Designing a minibinder for a Succinivibrio CesT family protein

The binder covers a helix, a short strand and the adjoining loops on its target, a Tir chaperone (CesT) family protein from Succinivibrio. All structures and binding effects here are computed, not measured, and may be mistaken.

Target sequence: MEIHNPKEAFDFILKITGWSPEIGEHGEYLVELDSGVLSFFSPDAVCIIIRQKLNSLPEAEPDISNMCRDIAKLNAGLAKLARCRIVLDGEDVVLEQVLSPIEINESHIDEVFEDFLNDFDYIKGRLENSVSVSPFSAMQYFI

Starting binder, 63 residues: MEMSREEARRFLQVLGDRQEIQQENYDEMSEEEKQRTVDFIREMAERPDTIDPDEVSEKYFGN

Predicted structure:
């Protein structure tokens, strides 16, 4: 099956997965998974955006600093291999992947979605393991 | 050191902008250009609460 545009890609992935999406306030497909809500949409009928929330930006400044450090480390690991990245959307830390028209035409869309979900699980696990360090102890005693 | 929410937003914006450029141009970039992006991100990760993201970006990518 040839896929030439975002609509055909979405029709294909919904057919093979059997997902029953809800439609979000801005027209995005929303699918409830065990790992959270998967979002996908096309903002311009040309590109595809895939997103899933990892966490909220924390309230306390030491936790913000730790999360930014962890995000940067994870993004360094993703930079050579992945088309996905960790970004901030308002107060939400999300994993996002953007597919260009070339990638839509050349890629196996089912593999792209599968890889995104695998990346999400890996990154979520890494962020959860990283969040609990006290900044006062670390700053004063580890120089 | 601690980051304000505004400092965190700027940090993540600068980081994300460079990753977006690499994602959009991945197949056309040399290995050296790809490695430069990786090295930039690693430096950003070392001390996010004391670093100026714009200075780091200029160091690795210039103008």
């Amino acid at each position: 099956m040839e896929i030439h545009n975002p609509k055909e890609a979405f029709d294909f992935i919904l057919k093979i997965t059997g997902w029953s999406p809800e439609i979000g306030e801005h027209g995005e497909y929303l699918v409830e998974l065990d790992s959270g809500v998967l979002s996908f949409f096309s903002p311009d009928a040309v590109c595809i955006i895939i997103r899933q929330k990892l966490n909220s930006l924390p309230e306390a400044e030491p936790d913000i600093s730790n999360m930014c450090r962890d995000i940067a480390k994870l993004n360094a690991g993703l930079a050579k291999l992945a088309r996905c990245r960790i970004v901030l959307d308002g107060e939400d830390v999300v994993l996002e992947q953007v597919l260009s028209p070339i990638e839509i035409n050349e890629s196996h869309i089912d593999e792209v979605f599968e890889d995104f979900l695998n990346d999400f699980d890996y990154i979520k696990g890494r962020l959860e393991n990283s969040v609990s360090v006290s900044p006062f102890s670390a700053m004063q005693y580890f120089i | 050191m601690e980051m304000s929410r505004e400092e965190a937003r700027r940090f993540l914006q600068v980081l994300g902008d460079r990753q977006e450029i690499q994602q959009e141009n991945y197949d056309e970039m040399s290995e050296e250009e790809k490695q430069r992006t990786v090295d930039f991100i690693r430096e950003m990760a070392e001390r996010p609460d004391t670093i100026d993201p714009d200075e780091v970006s200029e160091k690795y990518f210039g103008n």

Each trial makes one replacement in the parent sequence, meaning the best binder so far.

Q: Binder Gln35, in helix 2, has no steady target contact. Does Q35F leave predicted affinity intact?

A: Yes, it is about the same, and the parent sequence stays. The phenylalanine finds no lasting partner either.

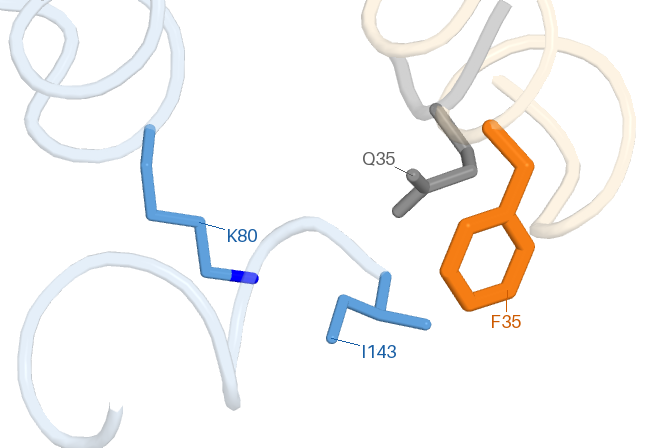
Q35F near target Lys80 and Ile143, with the old side chain gray, the new one orange and target residues blue. The close-ups each come from a single predicted structure, whose polar contacts are dashed; the text counts only contacts that most of the models share.

Q: Binder Ala8, in helix 1, grazes target Ile64 and Cys68. Does A8L improve predicted binding over the parent sequence?

A: No, predicted binding declines. No reliable bound structure emerges, so crowding by the larger leucine is only a guess.

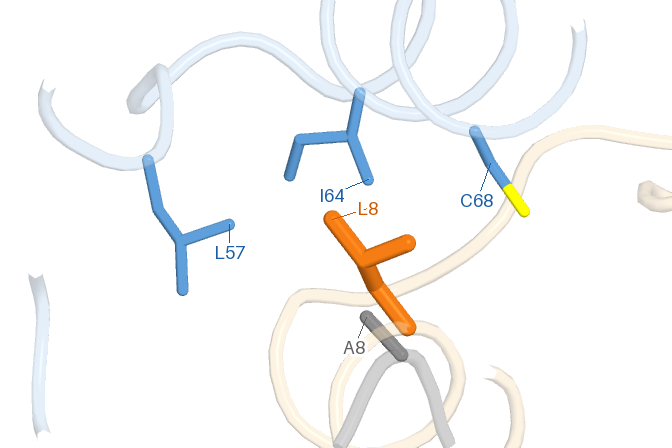
A8L with target Leu57, Ile64 and Cys68.

Q: Binder Phe11, in helix 1, rests on target Cys68 and Ala72. How does the F11L variant bind compared with the parent sequence?

A: It is predicted to bind more weakly. Its placement is uncertain, but leucine may cover these small residues less well than a flat ring.

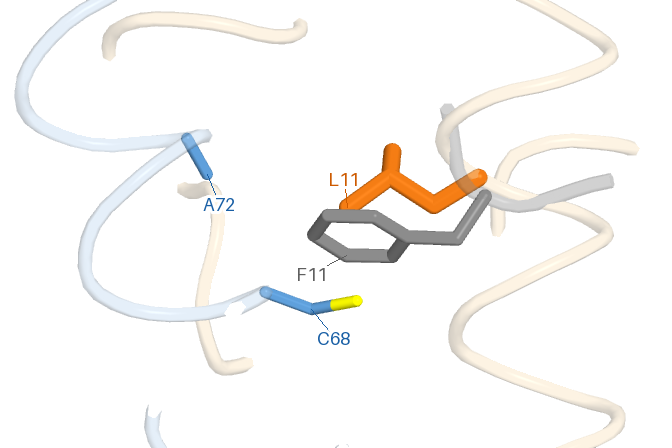
F11L with target Cys68 and Ala72.

Q: Binder Ile41, in helix 2, lies against target Ala72, Asn75 and Ala76. Does I41L leave predicted affinity intact?

A: No, predicted affinity actually rises greatly, and I41L joins the parent sequence. Leucine touches only target Asn75 and Ala76, and binder Met3 loses a backbone hydrogen bond to target Ser65. These contacts do not explain the gain; branching farther from the backbone may suit the helix better.

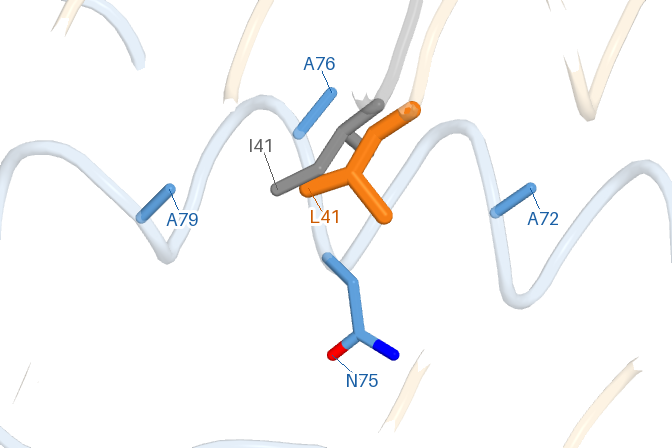
I41L with target Ala72, Asn75, Ala76 and Ala79.

Q: Binder loop residue Asp49, initially salt-bridged to target Arg69, now only brushes it and Ser65. Does D49T improve predicted binding?

A: No, predicted binding declines. Threonine makes no stable contact, and removing the negative charge may cost some attraction to the arginine.

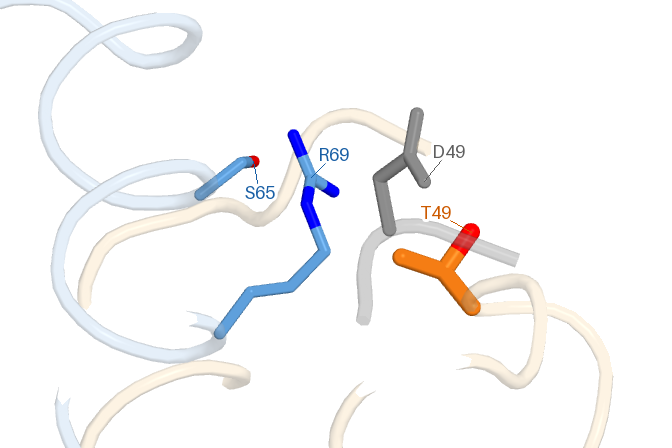
D49T with target Ser65 and Arg69.

Q: Binder Gln35 now grazes target Lys80. How does the Q35Y variant compare with the parent sequence?

A: It is expected to bind about as well and is not kept. Like phenylalanine, tyrosine holds no steady contact, suggesting that this position is peripheral.

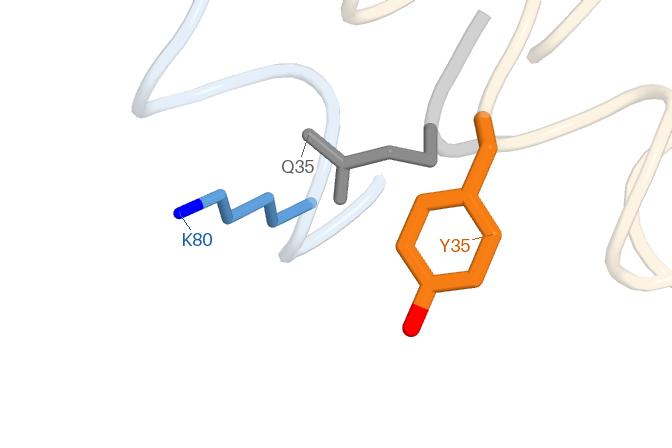
Q35Y with target Lys80.

Q: Binder Pro48, in a loop, leans on target Arg69. Does P48L leave predicted affinity intact?

A: No, predicted affinity drops, although leucine reaches target Ser65 and Cys68 as well as Arg69. Proline's rigidity may matter more than the added contact.

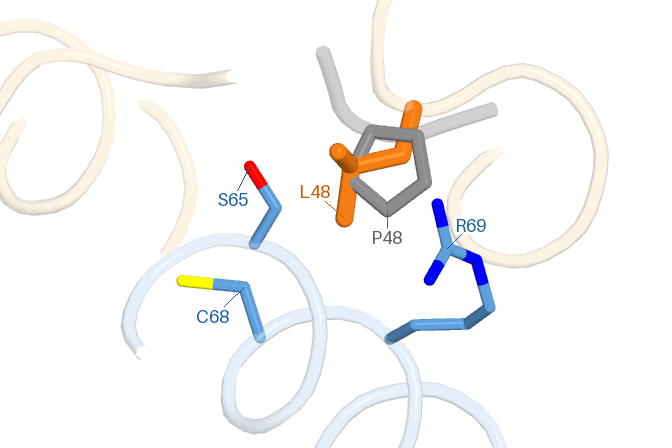
P48L with target Ser65, Cys68 and Arg69.

Q: Binder Glu2, in the opening loop, touches target Pro62 and the similarly charged Glu61. Does E2K improve predicted binding?

A: No, it is on a par, so the parent sequence stays. Lysine still touches target Glu61 but forms no salt bridge and leaves Pro62. Charge may count for little so near the chain's end.

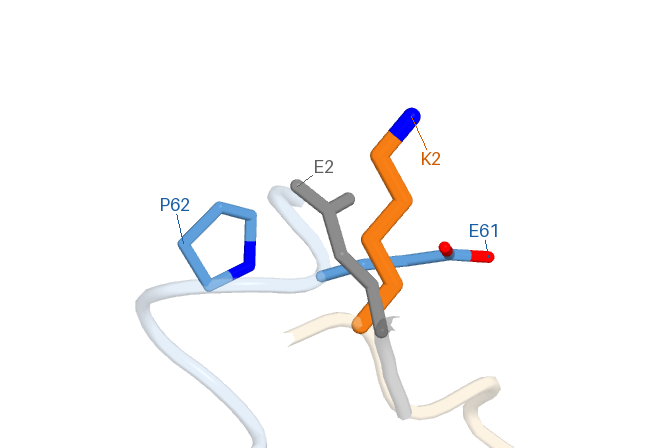
E2K with target Glu61 and Pro62.

Q: Binder Phe11 covers target Cys68 and Ala72. How does the F11W variant compare with the parent sequence?

A: It is predicted to bind far more weakly. Tryptophan keeps both contacts, but binder Met3 and Arg5 lose their packing against target Ser65 and Ile64, respectively. The bulkier ring may shift the binder.

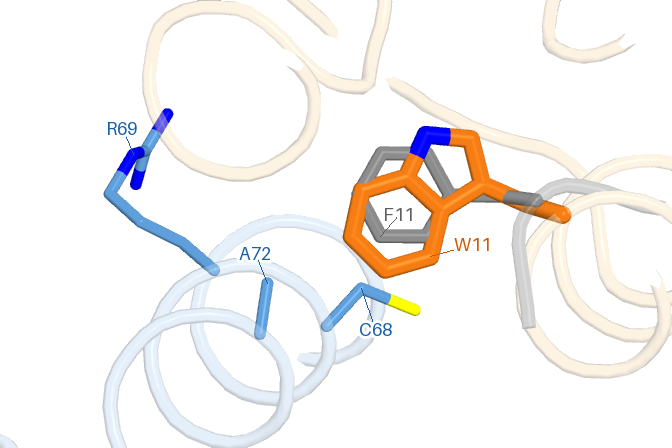
F11W with target Cys68, Arg69 and Ala72.

Q: Binder Pro48 sits against target Arg69. Does P48W leave predicted affinity intact?

A: No, computed affinity drops sharply. Tryptophan touches target Ser65 and Arg69, while binder Met3 trades its packing against that serine for a backbone hydrogen bond. As with leucine, the loop may miss proline's constraint, and extra bulk could add to the cost.

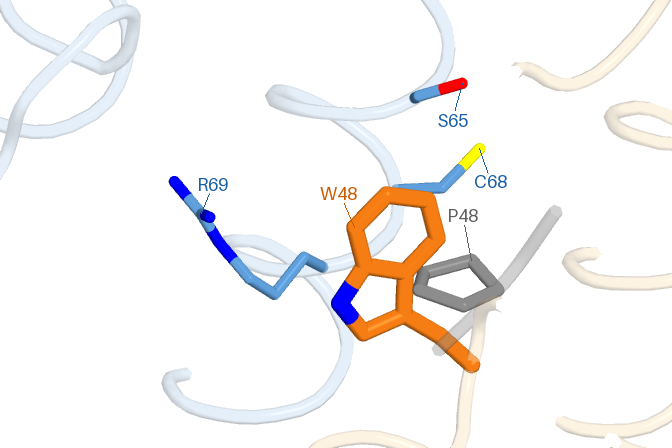
P48W with target Ser65, Cys68 and Arg69.

Q: Binder Val38, in helix 2, rests against target Lys80. Does V38E improve predicted binding?

A: No, predicted binding declines. Glutamate touches the lysine without forming a salt bridge. Valine probably suits the lysine's hydrocarbon stem better.

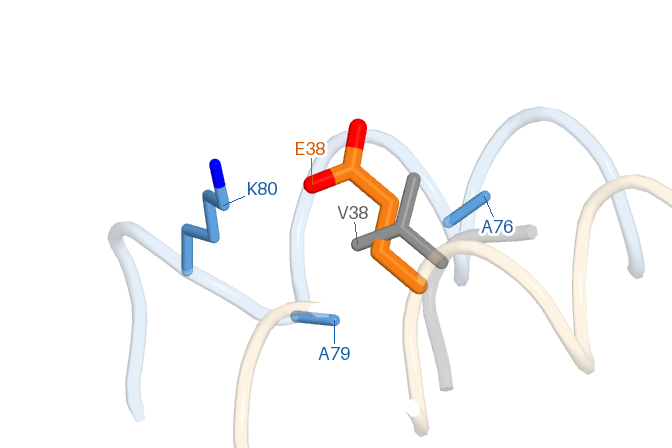
V38E with target Ala76, Ala79 and Lys80.

Q: Binder Phe11 still contacts target Cys68 and Ala72. How does F11L fare now that the parent sequence carries Leu41?

A: The variant is predicted to bind far more weakly. Again there is no dependable bound structure, though the repeated loss suggests that the ring matters.

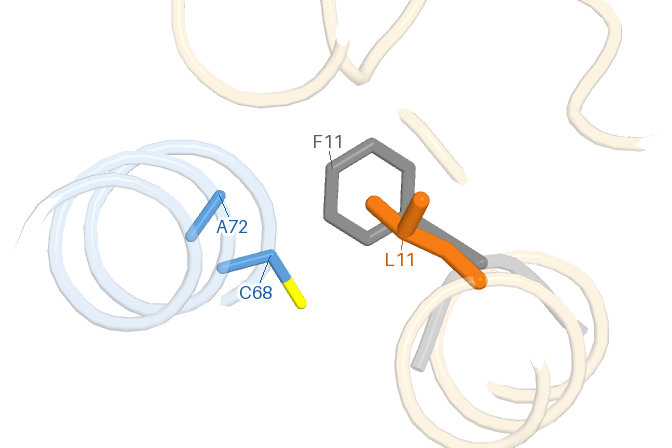
F11L beside target Cys68 and Ala72.

Q: Binder Gln23, in helix 1, touches target Arg85 and hydrogen-bonds to the backbone of target Cys84. Does Q23N leave predicted affinity intact?

A: No, predicted affinity actually increases, and Q23N is carried forward. Asparagine keeps the hydrogen bond and settles against target Ala82 and Arg83 instead of Arg85. Hydrogen bonds also shift elsewhere, including a new one from binder Gln19 to the backbone of target Asn75. The shorter amide may let the helix sit closer to the target loop.

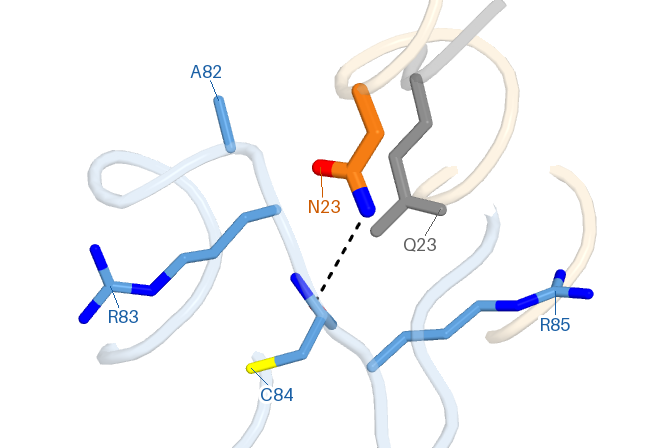
Q23N with target Ala82, Arg83, Cys84 and Arg85.

Q: Binder Ser4, in the opening loop, skims target Glu61 and Ile64. Does S4T improve predicted binding?

A: No, it is on a par, and the replacement is not kept. Threonine makes the same faint contacts, so its extra methyl group seems to add little.

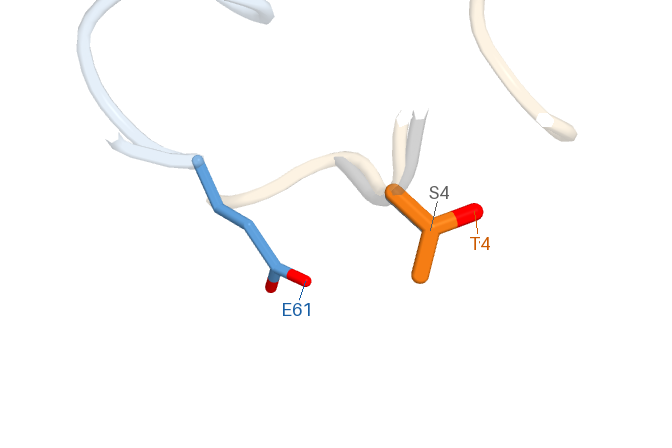
S4T with target Glu61.

Q: Binder loop residue Met3 lies on target Ser65 and Cys68, and its backbone hydrogen-bonds to that of target Glu61. How does the M3L variant compare with the parent sequence?

A: It is expected to bind more weakly. Leucine packs only against target Cys68, and the hydrogen bond moves to Ser65. A branched side chain may follow this surface less well than flexible methionine.

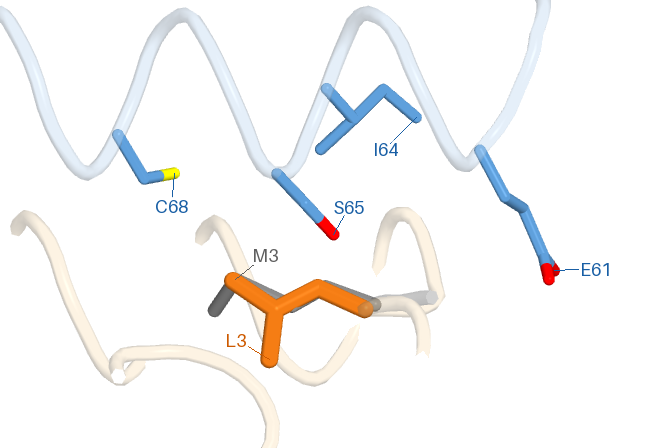
M3L with target Glu61, Ile64, Ser65 and Cys68.

Q: Binder Glu20, in helix 1, lies against target Arg85 and forms a salt bridge with it. Does E20K leave predicted affinity intact?

A: Yes, it is essentially intact, and the parent sequence stays. Lysine keeps the packing without the salt bridge, suggesting that the charge pair contributes little.

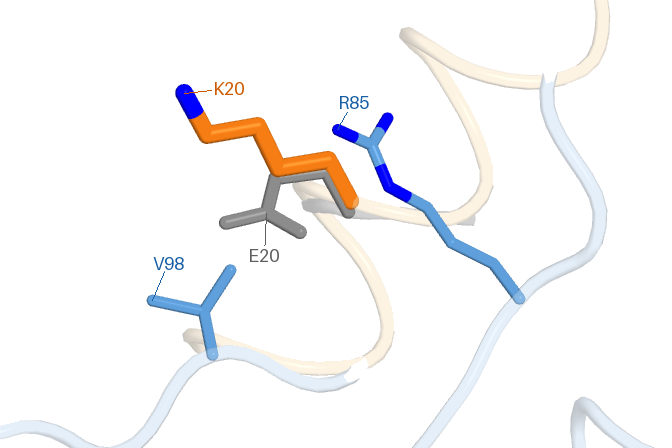
E20K with target Arg85 and Val98.

Q: Binder Met3 touches target Ser65 and Cys68 and shares a backbone hydrogen bond with target Glu61. Does M3F improve predicted binding?

A: No, predicted binding declines. Phenylalanine adds contact with target Ile64, but the hydrogen bond goes. Like leucine, it may be too inflexible to fit without moving the loop.

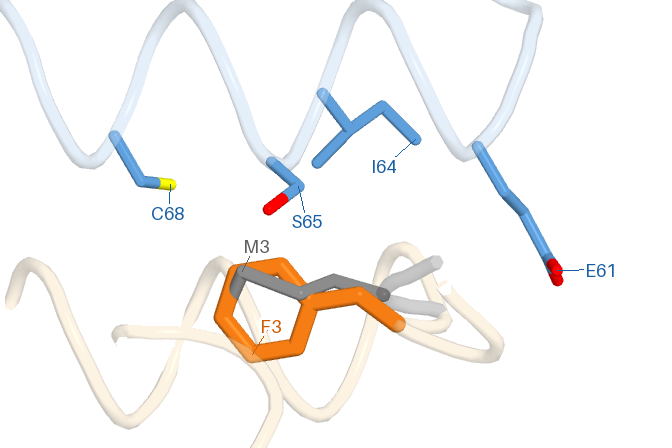
M3F with target Glu61, Ile64, Ser65 and Cys68.

Q: Binder Phe11 remains on target Cys68 and Ala72. How does F11W fare now that the parent sequence also carries Asn23?

A: The variant is again predicted to bind far more weakly. Tryptophan retains only target Cys68, and binder Met3 loses its backbone bond to target Glu61, consistent with an oversized ring.

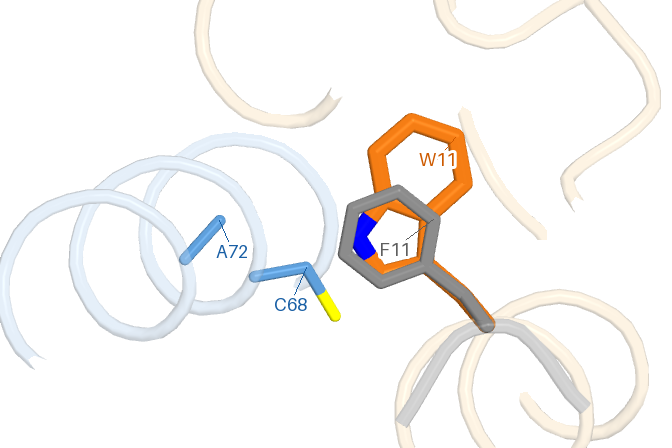
F11W beside target Cys68 and Ala72.

Q: Binder Gln19, in helix 1, touches target Asn75 and Arg85, hydrogen-bonding to the asparagine's side chain and backbone. Does Q19M leave predicted affinity intact?

A: No, predicted affinity actually increases, and Q19M is kept. Methionine gives up those hydrogen bonds but still touches both residues and adds target Leu78 and Ala79. Burying this nonpolar patch probably outweighs the lost bonds.

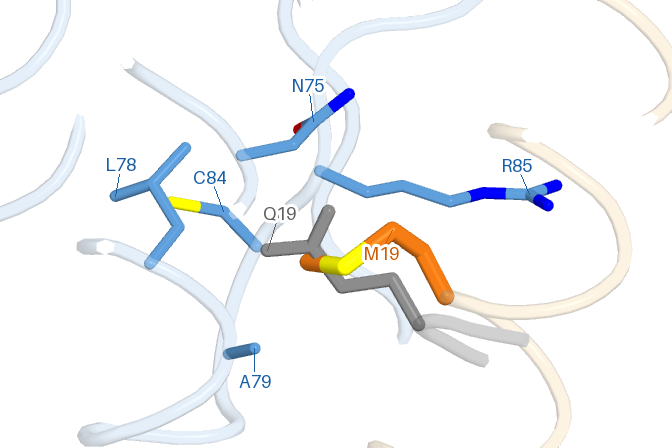
Q19M with target Asn75, Leu78, Ala79 and Arg85.

The best design overall is Q19M/Q23N/I41L. Its interface is modelled with confidence, and it is predicted to bind far better than the starting binder.

Final sequence: MEMSREEARRFLQVLGDRMEIQNENYDEMSEEEKQRTVDFLREMAERPDTIDPDEVSEKYFGN

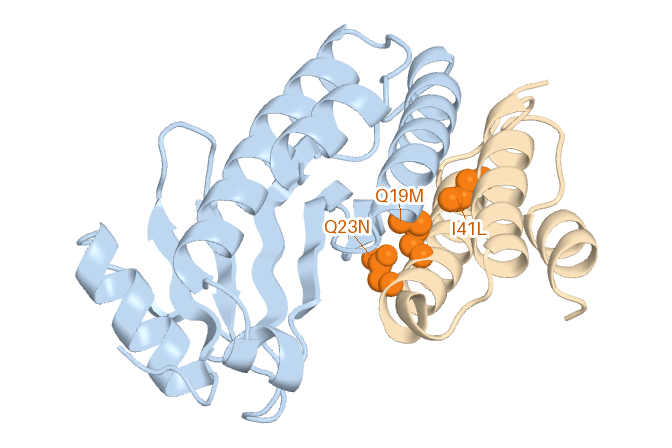
The final complex, with the target pale blue, the binder pale orange and the Q19M/Q23N/I41L side chains as orange spheres.

The predictions favor closely fitted nonpolar side chains along the target helix: binder Phe11 over target Cys68 and Ala72, binder Leu41 against target Asn75 and Ala76, and binder Met19 reaching target Leu78 and Ala79. Beside this core, they favor a short amide at binder position 23 to bond with the backbone of target Cys84. Among the residues tried, they also prefer flexible methionine at binder position 3, small alanine at 8, valine at 38, proline at 48 and aspartate at 49.

They argue against shrinking or enlarging binder Phe11, adding bulk at 8 or 48, and placing a negative charge at 38. Charge reversals at binder positions 2 and 20, threonine at 4 and aromatic rings at 35 make little predicted difference. On this surface, side-chain shape appears to matter more than simply adding contacts or matching charges.